Point mutations in a minibinder against a bacterial peptidyl-prolyl cis-trans isomerase

Target, a bacterial peptidyl-prolyl cis-trans isomerase: MARYNKPPEMIIDPEKKYTATIETDKGNIVLELFAEAAPKTVNNFVFLAREGFYNGVTFHRVIENFVIQGGDPTGTGRGGPGYTFEDETRGNPHRHETGSLSMANAGPNTNGSQFFICHSPQPHLDGRHTVFGKVVDGMDVVYQIEQGDVMNRVTITEA

Starting design, a minibinder of 93 residues: SMNIKEAIKEIKKLIKKLEKQKKYDPKIIKKLAKKFVLLANEYSKIVLGKPSKDPKKQLKNLINSFQDPAFNMIKGGMIHMLEVQLKKLKELQ

The site on the target centred on strand residues, among them Arg61 and the hydrophobic Ile63, Phe66, Val67 and Phe116. Pro123, His124 and Leu125 formed a helical border, and loops supplied polar residues such as Glu64, Asn65, Arg78, Glu146 and Gln147. All structures and binding effects described here were predicted by computation, and none was measured experimentally.

The starting binder met this site with two helices. On helix 3, Lys57 formed a salt bridge with target Glu146, Gln58 hydrogen-bonded to Glu64, and Ser65 lay against Arg61 and Ile63. On helix 4, Met73 contacted target Phe66, Phe116 and Leu125, Ile74 rested on Ile63 and Phe66, and Met81 covered Asn65 and Phe66. The same helix made hydrogen bonds from the Gly77 backbone to target His124 and from His80 to the backbone of target Pro121. Each candidate carried a single binder mutation and was compared with the best design so far, from which it was made.

1. Mutating histidine 80 to methionine lowered computed binding relative to the starting design. From helix 4, the histidine had hydrogen-bonded to the backbone of target Pro121 and leaned against Pro123. The candidate could not be placed reliably on the target, so its contacts were unknown. Methionine has no side-chain hydrogen-bond donor, and losing that polar anchor was a plausible cause. His80 was kept.

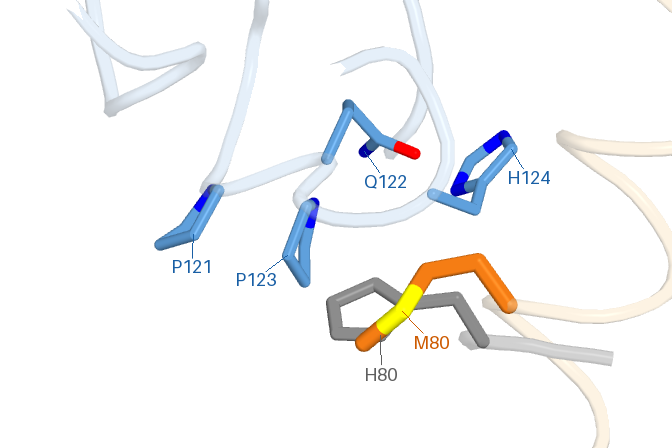
Binder histidine 80 (gray) to methionine (orange), with target Pro121, Gln122, Pro123 and His124 (blue). Each close-up shows one of several predicted models, with close polar atoms joined by dashes; the text follows the consensus of the predictions, so the two can differ.

2. The candidate with asparagine 61 changed to glutamate came out behind in the prediction. Asn61, on helix 3, had only grazed target Val62 and Gln147, yet the mutant gave no dependable bound arrangement. Such light contacts did not explain the loss, although a longer, charged side chain may have been hard to accommodate there.

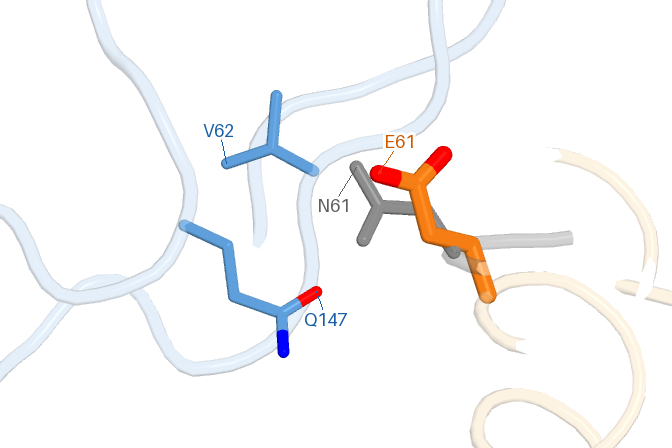
Binder asparagine 61 to glutamate, beside target Val62 and Gln147.

3. Changing serine 65 to threonine decreased predicted affinity. The serine had sat on helix 3 against target Arg61 and Ile63, and with threonine the binder's position became uncertain. Threonine keeps the hydroxyl but adds a methyl group close to the backbone, which suggested that there was little spare room at this contact.

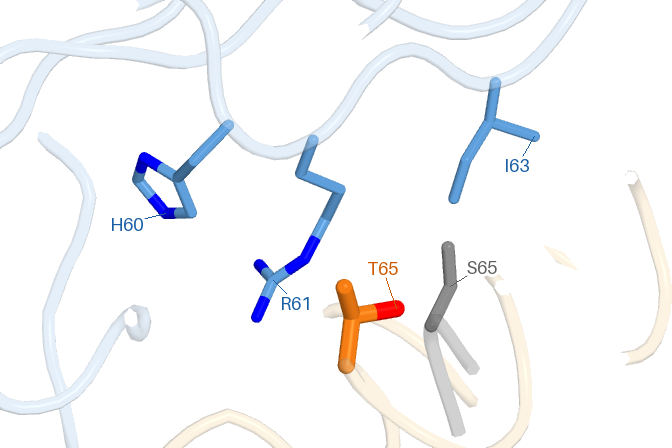
Binder serine 65 to threonine, with target His60, Arg61 and Ile63.

4. Glutamine 58 to asparagine left computed binding about level. Both amides hydrogen-bonded from helix 3 to target Glu64, so shortening the side chain by one methylene apparently preserved what mattered. The mutation was not carried forward.

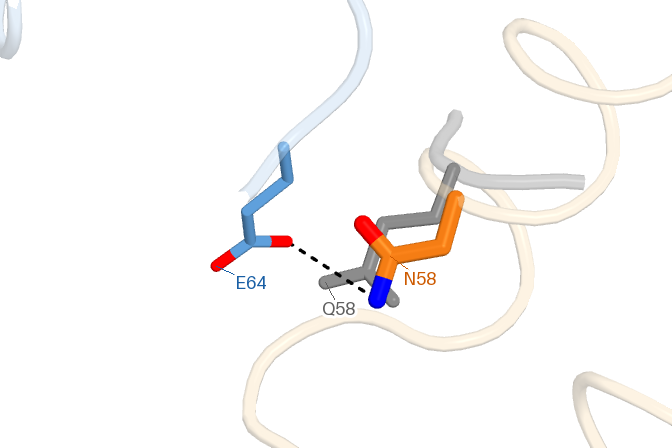
Binder glutamine 58 to asparagine, next to target Glu64.

5. With serine 65 mutated to aspartate, the candidate ranked lower than the starting design. No trustworthy complex emerged to compare with the serine's contacts to target Arg61 and Ile63. An aspartate could in principle pair with the arginine, but its extra bulk and the cost of burying a charge beside Ile63 may have outweighed that attraction.

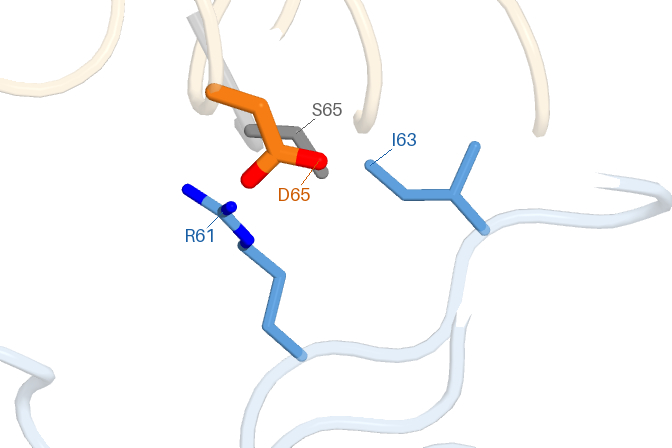
Binder serine 65 to aspartate, with target Arg61 and Ile63.

6. Methionine 81 to isoleucine made no clear difference to predicted affinity and was set aside. The methionine on helix 4 had reached target Asn65 and Phe66, whereas the shorter, branched isoleucine met only Asn65. Contact with Phe66 from this position therefore seemed dispensable.

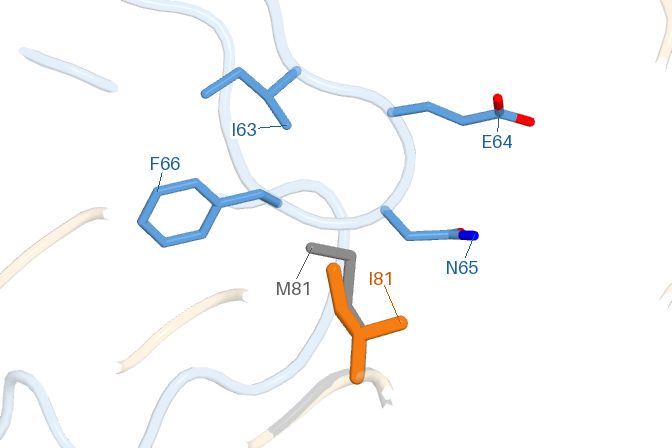
Binder methionine 81 to isoleucine, with target Ile63, Glu64, Asn65 and Phe66.

7. Computed binding went down when methionine 73 was changed to glutamine. Met73 had extended from helix 4 into the hydrophobic patch of target Phe66, Phe116 and Leu125, and the mutant had no well-defined placement. Glutamine is similar in length but ends in a polar amide, which probably gained too little from these nonpolar neighbours to make up for leaving water.

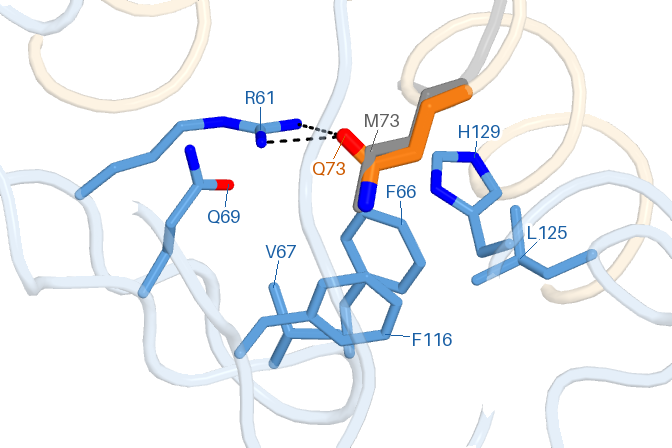
Binder methionine 73 to glutamine, among target residues including Phe66, Val67, Phe116 and Leu125.

8. The mutation of asparagine 72 to histidine ranked about even with the starting design, which remained the best design so far. Neither side chain held a lasting contact with the target from this helix 4 position, consistent with the lack of effect.

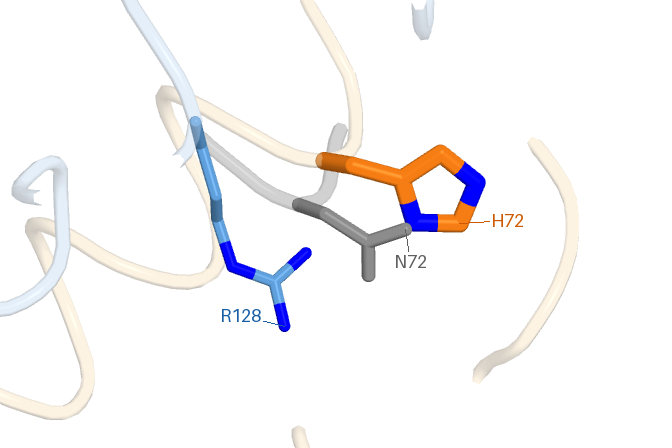
Binder asparagine 72 to histidine, shown with target Arg128.

9. Mutating glutamine 67 to asparagine increased predicted affinity greatly, and the candidate became the best design so far. In the loop between helices 3 and 4, the glutamine had brushed target Arg61 and Thr76, while the asparagine brushed only Arg61. Elsewhere, binder Ser65 gained a backbone hydrogen bond to Arg61. Binder Met73 lost its contact with target Leu125, and Ile74 and Met81 lost theirs with Phe66. The asparagine's own contacts did not account for the gain, but it may have favored a loop shape that allowed the new hydrogen bond.

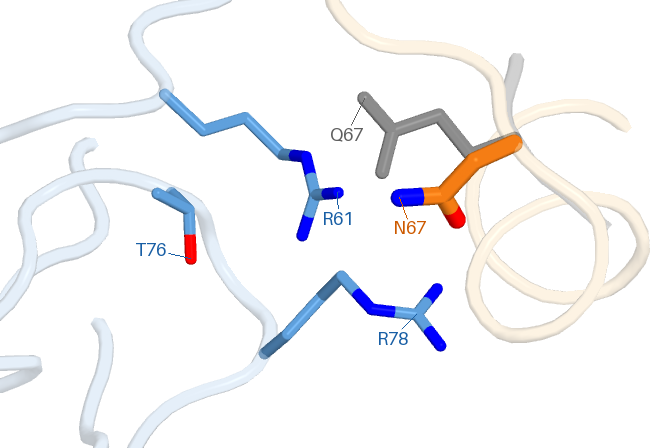
Binder glutamine 67 to asparagine, with target Arg61, Thr76 and Arg78.

10. Proline 69 to aspartate, added to the Asn67 design, came out ahead in the prediction and was also retained. Both residues lay against target Ala106, so the contacts offered no explanation. Aspartate often suits the first turn of a helix, where this one sat in helix 4, and its negative charge might also have complemented the arginines of the site.

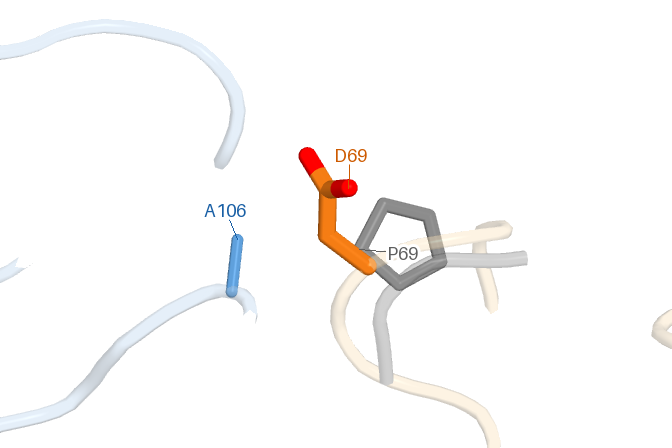
Binder proline 69 to aspartate, beside target Ala106.

11. Changing asparagine 61 to lysine sent computed binding far below that of the design with Asn67 and Asp69. The lysine kept a faint contact with target Val62 but not the one with Gln147. Along helix 3, the salt bridge from Lys57 to target Glu146 disappeared, as did the contact of Leu62 with target Ile63, although Met73 on helix 4 picked up target Phe116. Since glutamate had also ranked lower here, a long, charged residue of either sign seemed to disturb the seating of helix 3.

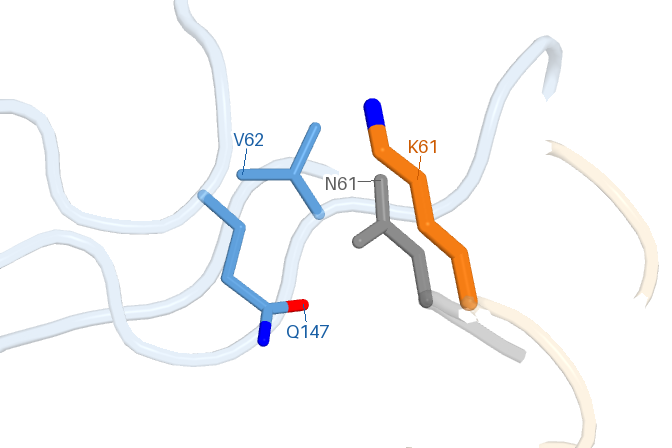
Binder asparagine 61 to lysine, with target Val62 and Gln147.

12. The candidate carrying serine 65 to glutamine ranked far lower. In the best design so far, Ser65 both nestled against target Arg61 and Ile63 and made the backbone hydrogen bond to Arg61. With glutamine, the prediction did not settle on a credible complex. Threonine, aspartate and glutamine differ in chemistry but are all larger than serine, so crowding was the simplest shared explanation.

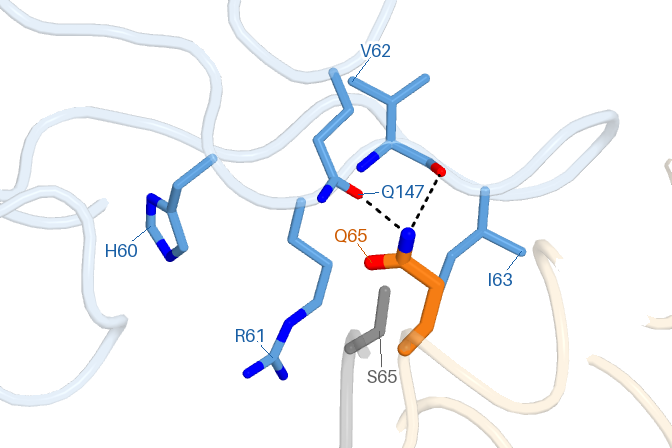
Binder serine 65 to glutamine, with target His60, Arg61, Val62, Ile63 and Gln147.

13. Methionine 73 to phenylalanine produced a large increase in predicted affinity and was carried forward with Asn67 and Asp69. At this stage the methionine had contacted only target Phe66. The phenylalanine kept that contact and also reached Val67, Phe116, Leu125 and His129. A broad, rigid aromatic ring probably filled this largely hydrophobic pocket better than a flexible chain, a reading that also fitted the loss with polar glutamine. The gain came even though binder Asp69 left target Ala106 and Gly77 lost its backbone hydrogen bond to His124.

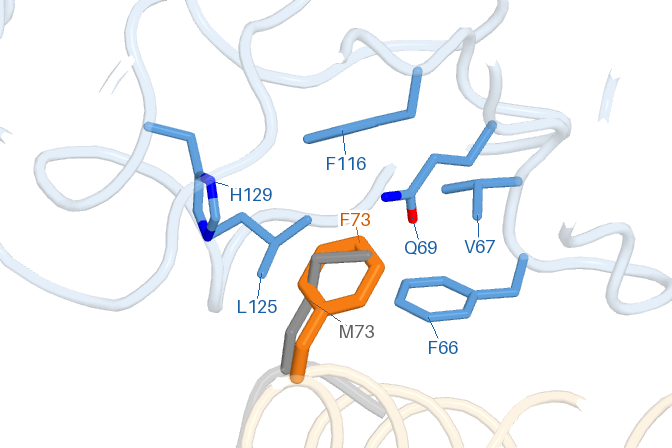
Binder methionine 73 to phenylalanine, with target Phe66, Val67, Gln69, Phe116, Leu125 and His129.

14. Computed binding held roughly steady when isoleucine 74 was mutated to valine in the Phe73 design. The isoleucine on helix 4 had touched target Arg61 and Ile63, and the smaller valine kept only Ile63. Binder Gln58 also stopped resting against target Glu64. A branched hydrophobic group on Ile63 appeared to be sufficient, but valine brought no advantage and Ile74 stayed.

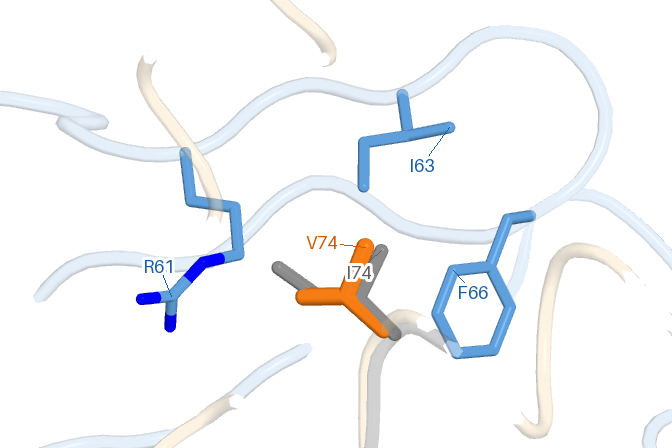
Binder isoleucine 74 to valine, with target Arg61, Ile63 and Phe66.

15. Methionine 81 to leucine ranked alongside the best design so far and was not adopted. Met81, which in that design again contacted target Asn65 and Phe66, gave way to a leucine that met Asn65 alone. Binder Gly76 meanwhile gained a backbone hydrogen bond to target His124. Together with the isoleucine result, this pointed to a position tolerant of different nonpolar shapes.

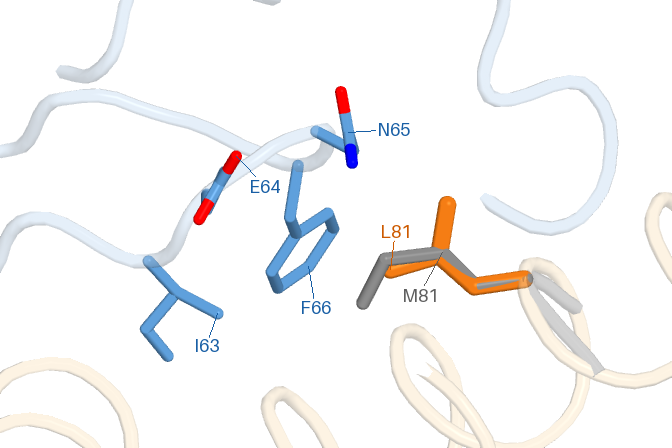
Binder methionine 81 to leucine, with target Ile63, Glu64, Asn65 and Phe66.

16. Mutating aspartate 68 to serine left predicted affinity essentially unchanged, and Asp68 was kept. At the start of helix 4, the aspartate had only skimmed target Arg78, and the serine made no persistent contact. Binder Gly76 gained a backbone hydrogen bond to target His124, while Gln58 lost its packing against target Glu64 and Asn67 its packing against Arg78. These shifts were either minor or offset one another, and the charge at position 68 did not seem to be required.

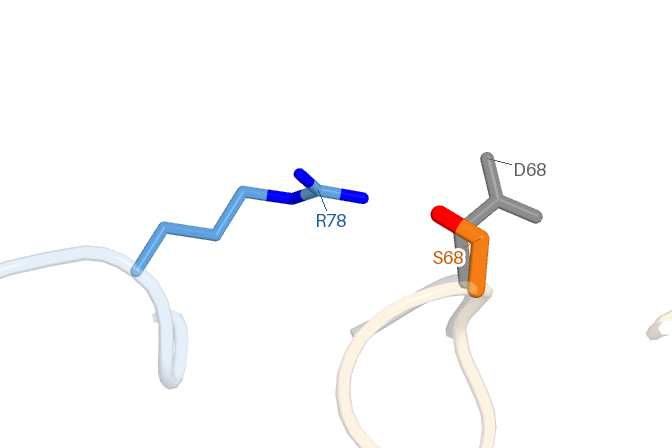
Binder aspartate 68 to serine, near target Arg78.

The best design overall was candidate 13, which combined glutamine 67 to asparagine, proline 69 to aspartate and methionine 73 to phenylalanine. It ranked far higher than the starting design, and its interface was predicted with confidence. In that complex, binder Asn67 lay against target Arg78 and Asp69 formed a salt bridge with the same arginine, a pairing that had not appeared when the aspartate was introduced.

Final sequence: SMNIKEAIKEIKKLIKKLEKQKKYDPKIIKKLAKKFVLLANEYSKIVLGKPSKDPKKQLKNLINSFNDDAFNFIKGGMIHMLEVQLKKLKELQ

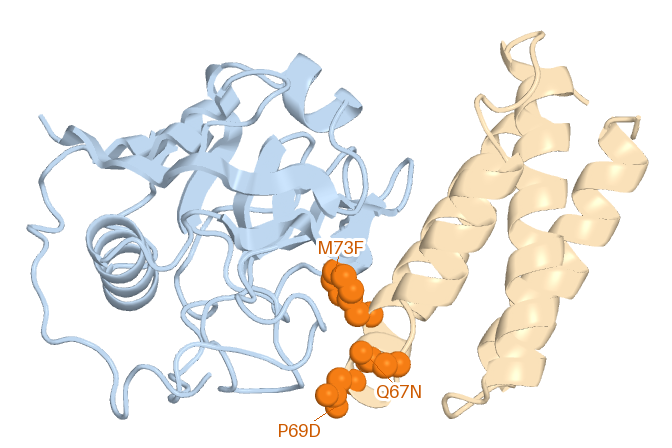
The whole final complex, with the target in pale blue, the binder in pale orange and the side chains that differ from the starting design as orange spheres.

Against this target, the predictions favored a large hydrophobic anchor supported by closely fitted polar residues. At binder position 73, facing the pocket of target Phe66, Val67, Phe116, Leu125 and His129, they preferred phenylalanine to methionine, and methionine to glutamine. They favored a small serine at 65 against target Arg61 and Ile63, a compact, neutral asparagine at 61, and a histidine at 80 able to hydrogen-bond to the target Pro121 backbone. Where the two helices joined, near target Arg78, asparagine at 67 and aspartate at 69 each raised computed binding, though the reasons were less certain.

The final interface also included the salt bridge from binder Lys57 to target Glu146 and the contact of Leu62 with target Ile63, but neither binder residue was varied. The predictions tolerated either amide at 58, isoleucine or valine at 74, and methionine, isoleucine or leucine at 81, as well as the mutations tried at the peripheral positions 68 and 72. They argued against enlarging position 65, placing a long, charged side chain at 61, removing the hydrogen-bond donor at 80, and putting a polar amide into the hydrophobic pocket at 73.